# Nanobody replacements at an acidic site on a YozE family protein

Carboxylate groups are costly to take out of water, and a binder that covers them must offer polar partners or leave them room to stay solvated. That is the problem at this site on a YozE family protein from an unclassified Sphingomonas, where glutamates and aspartates share a largely helical surface with a few nonpolar residues. The binder is a nanobody (VHH).

Target sequence, possibly a single domain of the protein: MTMFSATDDRYLKTEQPFGRWLIGQVAREDAIGALARSAKADSKFPKDGDFEAISRRLNDLQAEGEMHVALEDAEGAWLSS

Starting nanobody: QVKLQESGGGLVQPGESLTLSCAVSVRDFEVAFFGWYRQAPGKQREMVASITRTRFPAYLDSVKGRFTVSRDNTKNTVKLQMNSLKPEDTAIYYCNAIERERGGLEHYWGQGTQVTVSS

The two are predicted to dock like this:
Amino acid sequence: MTMFSATDDRYLKTEQPFGRWLIGQVAREDAIGALARSAKADSKFPKDGDFEAISRRLNDLQAEGEMHVALEDAEGAWLSS
Amino acid sequence: QVKLQESGGGLVQPGESLTLSCAVSVRDFEVAFFGWYRQAPGKQREMVASITRTRFPAYLDSVKGRFTVSRDNTKNTVKLQMNSLKPEDTAIYYCNAIERERGGLEHYWGQGTQVTVSS
């Protein structure tokens, strides 16, 4: 099981906040793309947010489980980009 | 055939506690997400608590601090500890699991377990 934190060396080297990277993924044809399009349409989306901030927003919206799974996948993709 | 079985529901008084449990019949598949949902008569179903494979649990605001979700990946079980129960917690509680499969995500639902908190 992989956990990411603010002290992860890959995390420190990433130039875009996770939220800003995510809303840029709208062209993807997978679940990350669907999440990105929902995030871009959300006026309250935490664009400068980390995983926790975005997860809290999904909870506030009562997002379905697929969105939470997609968020985990998106963080992995962001850190590998 | 994957099946989810909820247990632990019942009738309790306000302030009491219950532990709900949900077990997946097949122990060798990877559960990406467990969710506890509830639905009271005449109301929309709402997600009460959820937990993914790698991240902290999430909770509905009205249960935060009272409910705790946990999972045992060895046994593919999820539990919901419900403390300080209130009449508004009265509902049928459903377990949801999401499995990763070739071609996407598969959803599984339990049949539900009744939780009743009397006044």
């Amino acid at each position: 099981m992989t956990m990411f934190s603010a002290t992860d060396d890959r995390y420190l080297k990433t130039e875009q906040p996770f939220g800003r990277w995510l809303i840029g993924q709208v062209a993807r044809e997978d679940a990350i793309g669907a999440l990105a399009r929902s995030a871009k349409a959300d006026s309250k989306f935490p664009k400068d947010g980390d995983f926790e901030a975005i997860s809290r927003r999904l909870n506030d919206l009562q997002a379905e489980g697929e969105m939470h799974v997609a968020l985990e996948d998106a963080e992995g993709a962001w850190l590998s980009s | 055939q994957v099946k989810l079985q909820e247990s632990g529901g019942g009738l309790v008084q306000p302030g009491e506690s219950l532990t709900l449990s949900c077990a997946v019949s097949v122990r060798d598949f990877e559960v990406a997400f467990f969710g506890w949902y509830r639905q009271a008569p005449g109301k929309q179903r709402e997600m009460v608590a959820s937990i993914t494979r790698t991240r902290f649990p999430a909770y509905l605001d009205s249960v935060k601090g009272r409910f705790t979700v946990s999972r045992d990946n060895t046994k593919n079980t999820v539990k919901l500890q419900m403390n300080s129960l209130k009449p508004e917690d009265t509902a049928i509680y459903y377990c949801n699991a999401i499995e990763r499969e070739r071609g996407g995500l598969e959803h599984y639902w339990g049949q539900g377990t009744q939780v009743t908190v009397s006044s």

All structures here are computed, and the effect of each replacement is inferred from the predicted interface, with nothing measured. Numbering is sequential along each chain and follows no antibody scheme. Each variant is made from and compared with the template, the best design up to that point.

## T54S

Replacing T54 in CDR2 with serine leaves predicted binding about the same. Threonine rests against target E72 and hydrogen-bonds to it, partly through backbone. Serine loses the packing but keeps the hydrogen bonds, which suggests that the methyl group adds little. The starting design remains the template.

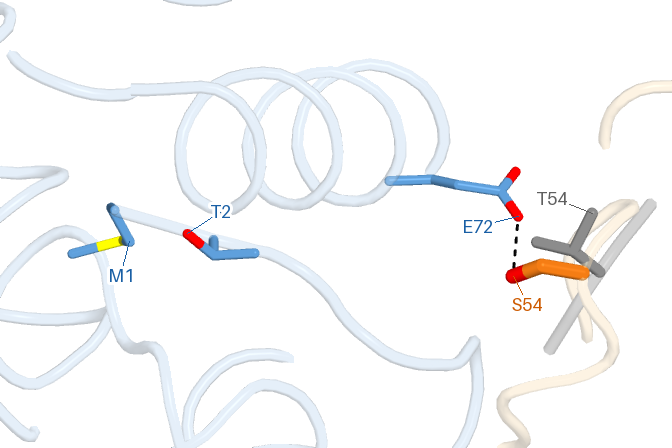
T54S near target M1, T2 and E72, with the old side chain in gray, the new one in orange and target residues in blue. Each close-up shows one of several predicted models, with close polar atoms joined by dashes; the text follows the consensus of the predictions, so the two can differ.

## R55K and L105M

Together, R55K in CDR2 and L105M in CDR3 are computed to be neutral, and neither is kept. Neither arginine nor lysine at binder position 55 holds a lasting contact. Methionine covers target E66 and V69 as leucine does, so a flexible nonpolar chain appears to be an adequate substitute.

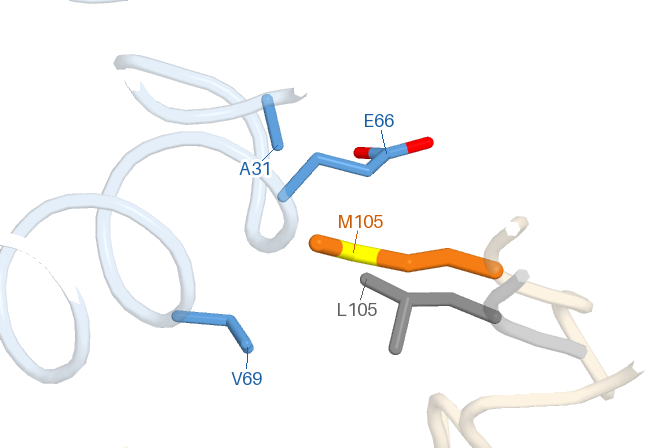
L105M with target A31, E66 and V69.

## F33L and L105V

With F33L in CDR1 and L105V in CDR3, predicted binding is weaker. In the template, F33 lies over target G65, H68 and V69, while L105 meets target E66 and V69. The variant cannot be placed reliably, so its contacts are unknown. Both replacements shrink side chains around target V69, and either could be responsible. Both are dropped.

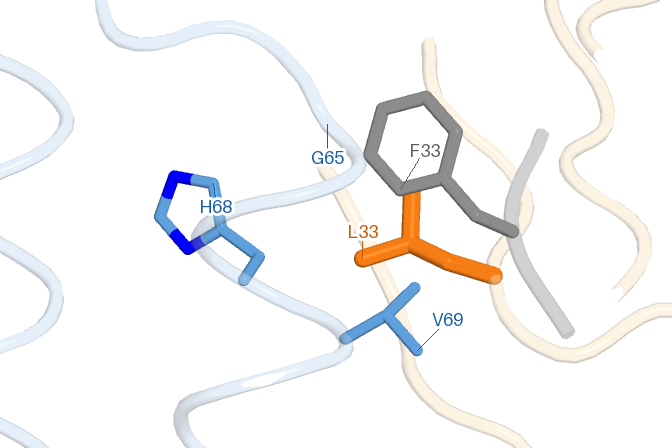
F33L with target G65, H68 and V69.

## R53K and T54Y

The CDR2 pair R53K and T54Y makes no appreciable difference to predicted binding. Lysine, like arginine, only grazes target E72. Tyrosine gives up one of threonine's hydrogen bonds to that glutamate but retains the backbone bond and the packing. Position 54 seems to have room for a large ring. The template is unchanged.

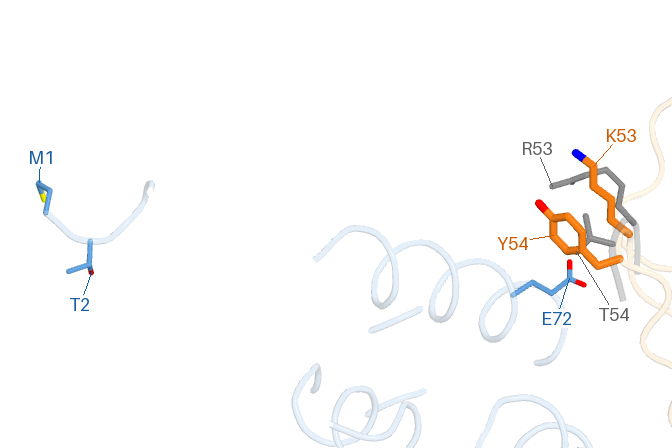
T54Y and R53K near target M1, T2 and E72.

## F33I

The F33I variant is predicted to bind far worse and is set aside. No dependable arrangement emerges to compare with phenylalanine's coverage of target G65, H68 and V69. Isoleucine is also hydrophobic, so shape probably matters: a flat ring can lie close to a helix at a glycine in a way that a branched chain may not.

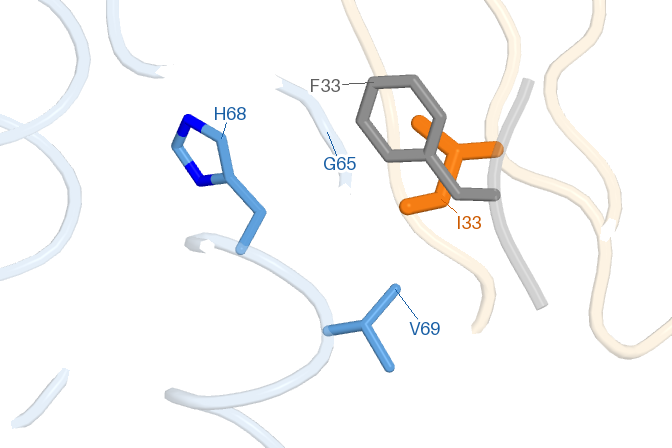
F33I with target G65, H68 and V69.

## F33N and R53I

Combining F33N with R53I is computed to be unfavorable, and the template stands. Asparagine puts a small polar amide in place of the ring over target G65, H68 and V69, while isoleucine replaces an arginine that hardly reaches target E72. Loss of the ring is the likelier cause, but the replacements are not separated and the variant's position on the target is uncertain.

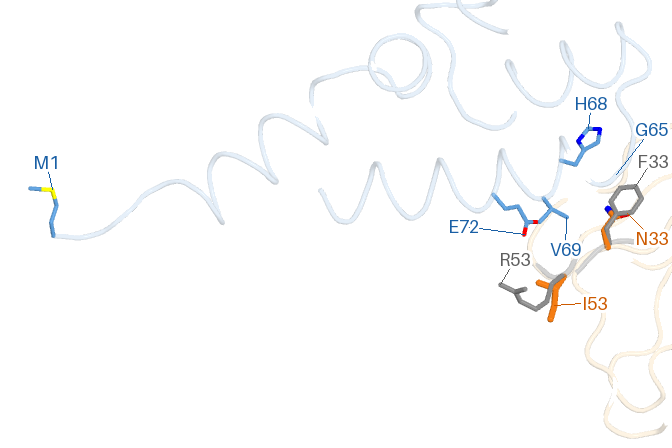
F33N and R53I with target M1, G65, H68, V69 and E72.

## R53Q

Predicted binding holds level with R53Q, which is not adopted. Glutamine brushes target E72 as lightly as arginine does. Removing the positive charge has no evident cost, suggesting that merely being near a carboxylate earns this arginine little.

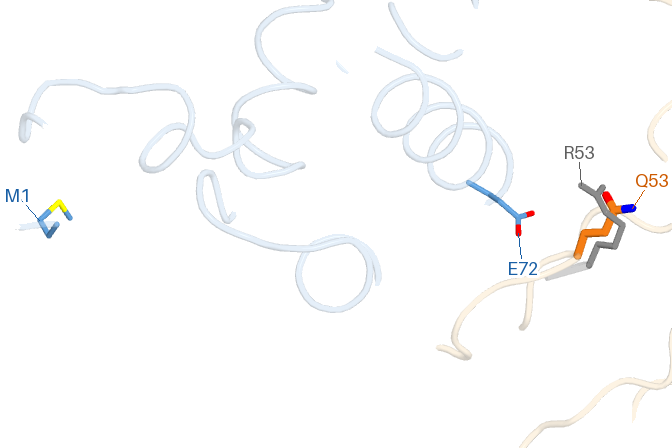
R53Q near target M1 and E72.

## T52L and R53E

With T52L and R53E in CDR2, predicted binding is stronger, and both enter the template. T52 contacts target H68 and E72 and hydrogen-bonds to the latter. Leucine forfeits that bond but extends the packing to target V69. Binder E53 gains a backbone hydrogen bond to target E72, though it also brings like charges together.

In the binder's framework, Y37 now bonds to the backbone of target G65, M47 trades its backbone bond to target Q62 for contact with target H68, and D61 no longer sits close to target D60. Better nonpolar coverage by leucine is a plausible explanation, but neither replacement is tested alone.

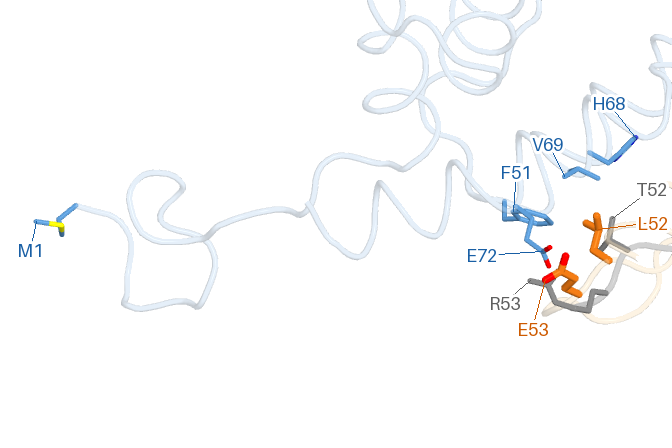
T52L and R53E with target M1, F51, H68, V69 and E72.

## L105I

L105I weakens predicted binding, so leucine stays. Leucine sits against target E66 and V69, whereas its isomer only skims them. Binder R100 gains a salt bridge to target E72, but binder E53 and R55 lose backbone bonds to that residue, and binder D61 exchanges a salt bridge with target R56 for proximity to target D60. Given the earlier pairs containing methionine and valine, branching next to the backbone may suit position 105 poorly.

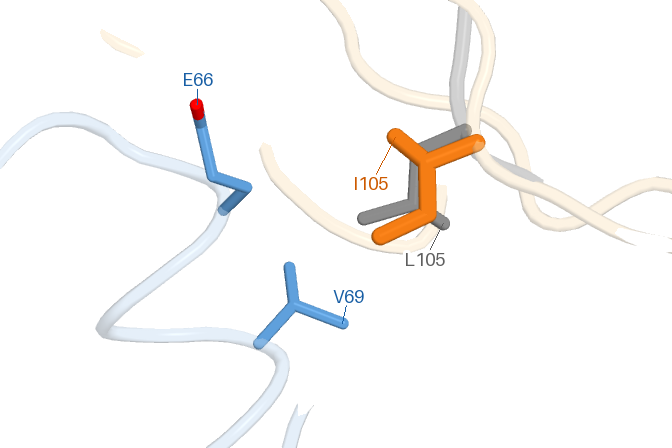
L105I with target E66 and V69.

## A58N

A58N in CDR2 is computed to be favorable and is carried forward. Alanine has no persistent contact, while asparagine hydrogen-bonds to target S55 and lies against target N59. Its neutral amide seems well matched to this polar stretch of helix.

The interface also shifts. Binder F56 gains contact with target F51 and E52, and binder M47 returns from target H68 to Q62. Binder Y37 and E53 lose their bonds to target G65 and E72, respectively.

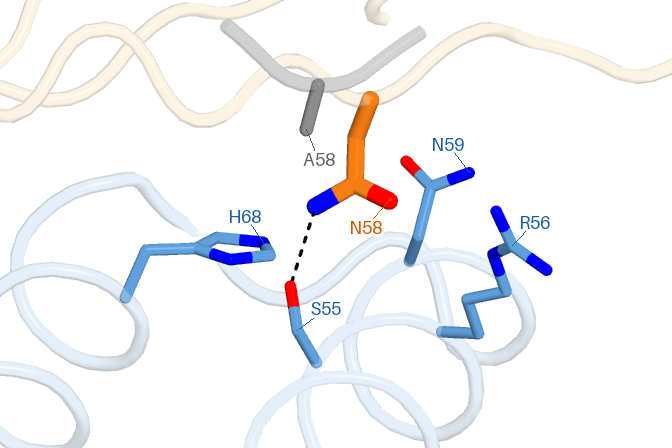
A58N with target S55, R56, N59 and H68.

## F33L

On its own, F33L makes predicted binding much weaker, and the template keeps phenylalanine. Leucine still reaches target G65 and V69 but loses H68. Binder L52 also parts from target F51, and new contacts from binder R55 to target F51 and E75 do not make up the difference. This supports the inference that position 33 needs a ring broad enough to include the target histidine.

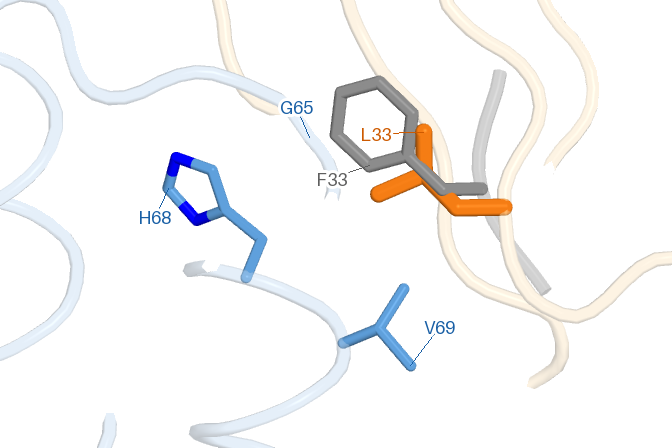
F33L with target G65, H68 and V69.

## L52Y and I98G

The variant carrying L52Y and I98G is predicted to bind far worse and is discarded. In the template, L52 fits against target F51, H68, V69 and E72, and I98 in CDR3 covers target G65. Tyrosine might crowd its surroundings, or glycine might leave a gap and loosen the loop. Without a trustworthy model of the complex, contacts cannot settle the cause.

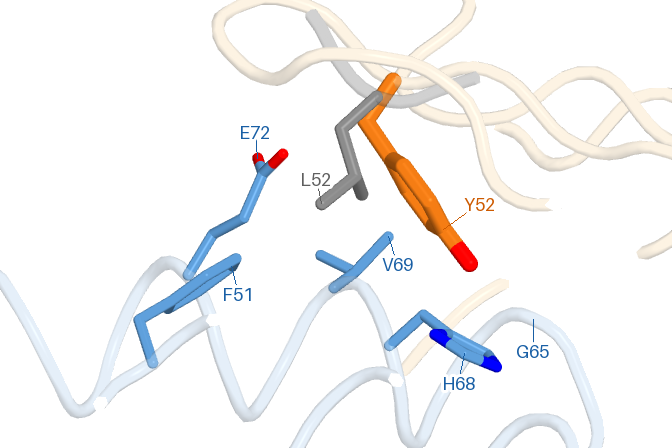
L52Y with target F51, G65, H68, V69 and E72.

## I98V

I98V has little effect on predicted binding and is not retained. Valine preserves the contact with target G65 and adds V69. Elsewhere, gains by binder R55 and R100 accompany losses by binder T54 and F56. A slightly smaller nonpolar side chain appears sufficient here.

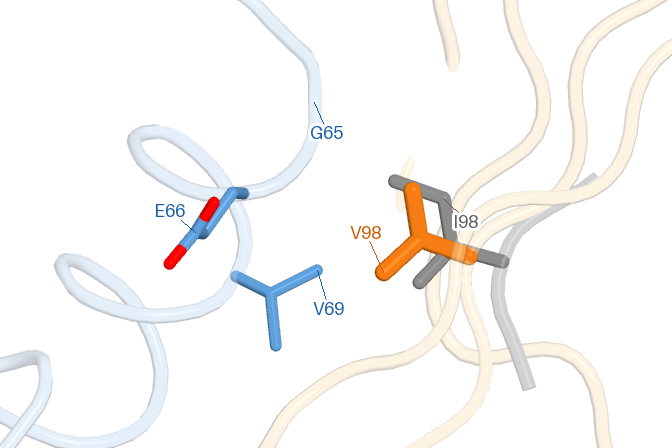
I98V with target G65, E66 and V69.

## H107M

Computed binding is essentially unchanged by H107M in CDR3, so the template stays as it is. Histidine hydrogen-bonds to target E66, whereas methionine simply leans against it. Either the bond contributes little or the new packing offsets its loss.

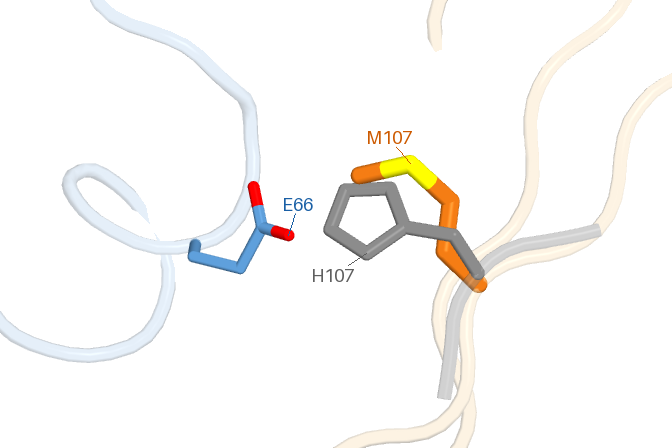
H107M beside target E66.

## A32Q

A32Q in CDR1 is computed to be strongly unfavorable and is left behind. Alanine's methyl group sits against target V69, but the longer glutamine makes only glancing contact with target V69 and E72. Binder F56 loses its packing with target E52 and S55, as does binder N58 with target N59. A larger polar side chain may not fit here without displacing CDR2.

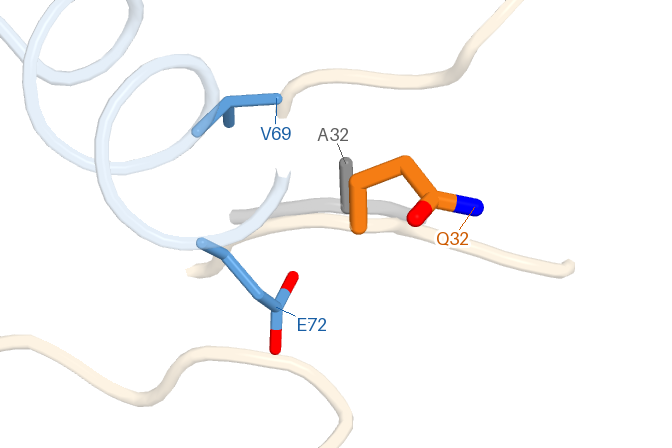
A32Q with target V69 and E72.

## T54S and H107S

Pairing T54S with H107S gives stronger predicted binding, and this variant becomes the template. S54 lacks threonine's hydrogen bond to target E72, and S107 only just reaches target E66, to which histidine bonds. These local losses do not explain the gain.

Smaller side chains may let the nanobody settle differently. Binder R55 gains contact with target F51 and a salt bridge to target E75, binder R100 meets target V69, and binder E53 moves clear of target E72, although binder F56 leaves target F51 and E52. T54S alone is neutral on the starting design, but that different background cannot establish H107S as the cause.

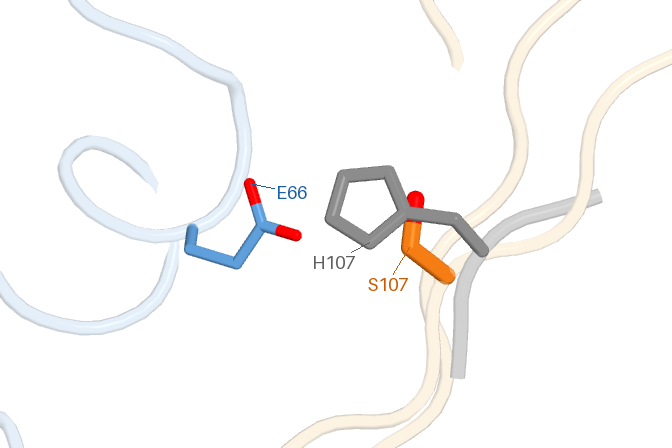
H107S beside target E66.

## R100H

With R100H in CDR3, the nanobody is predicted to bind about equally well, and arginine stays. Arginine touches target V69 and forms salt bridges with target E72 and D73. Histidine keeps the valine contact while resting against and hydrogen-bonding to the aspartate, and binder Y37 gains a bond to the backbone of target G65. Salt bridges at this position therefore seem replaceable by other contacts.

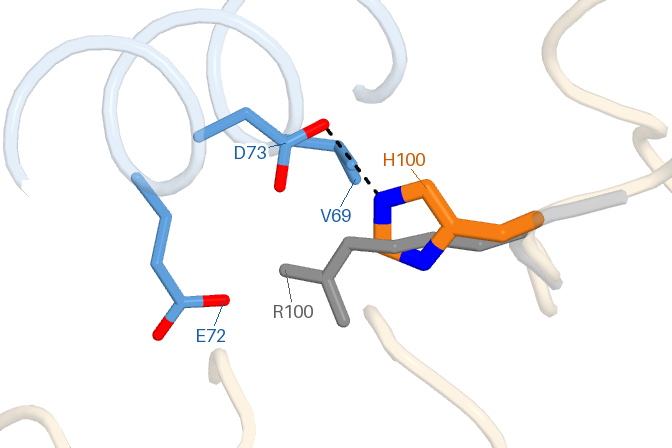
R100H with target V69, E72 and D73.

## R55G

The R55G variant is predicted to bind better, and the replacement is kept. Arginine lies against target F51 and pairs with target E75, while glycine has no stable contact. Binder Y37, R45 and M47 also lose their interactions with target E64. In return, binder S54 hydrogen-bonds to target E72 and binder F56 regains target F51 and E52. The benefit is probably indirect, with glycine's backbone freedom letting its neighbors fit better.

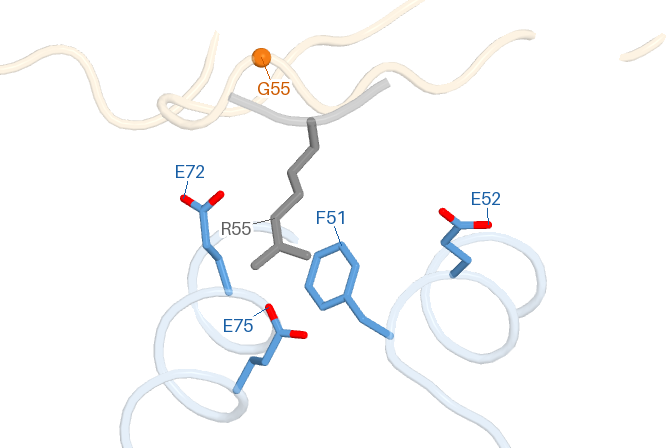
R55G with target F51, E52, E72 and E75.

## T52L, R53E, T54S, R55G, A58N and H107S together

The best design overall carries these six replacements. Its predicted binding is far stronger than that of the starting nanobody, and its interface is modelled with confidence.

Final nanobody: QVKLQESGGGLVQPGESLTLSCAVSVRDFEVAFFGWYRQAPGKQREMVASILESGFPNYLDSVKGRFTVSRDNTKNTVKLQMNSLKPEDTAIYYCNAIERERGGLESYWGQGTQVTVSS

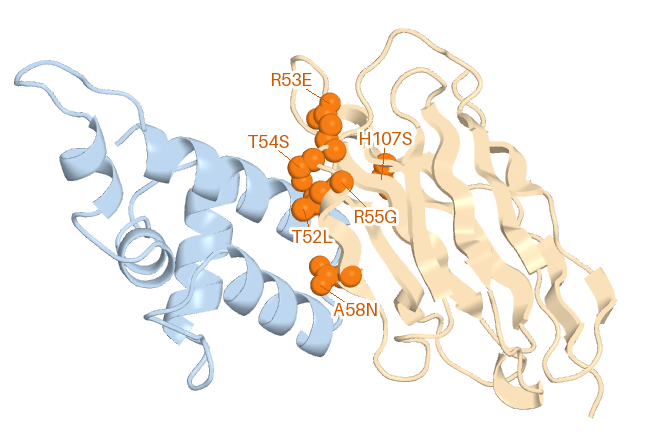
The whole final complex, with the target in pale blue, the binder in pale orange and side chains that differ from the start as orange spheres.

## What this target wants from a binder

Despite the site's acidity, the predictions favor a closely fitted nonpolar cover over target G65, H68 and V69. On the binder, that means a small alanine at 32, the phenylalanine ring at 33, isoleucine or valine at 98, and leucine or possibly methionine at 105. Leucine at 52, introduced together with E53, extends the cover to target F51.

Around this center, the predictions favor asparagine at binder position 58, facing target S55 and N59, and glycine at 55, beside the binder's F56 as it meets target F51 and E52. Serines at binder positions 54 and 107 are favorable as a pair. Positive charge seems less important: binder position 100 accepts arginine or histidine opposite target D73, and the arginines at 53 and 55 are dispensable.

The predictions argue against exchanging the binder's F33 ring for an aliphatic chain, putting a long polar residue such as glutamine at 32, or branching next to the backbone at 105. They also disfavor F33N combined with R53I, and tyrosine at 52 combined with glycine at 98.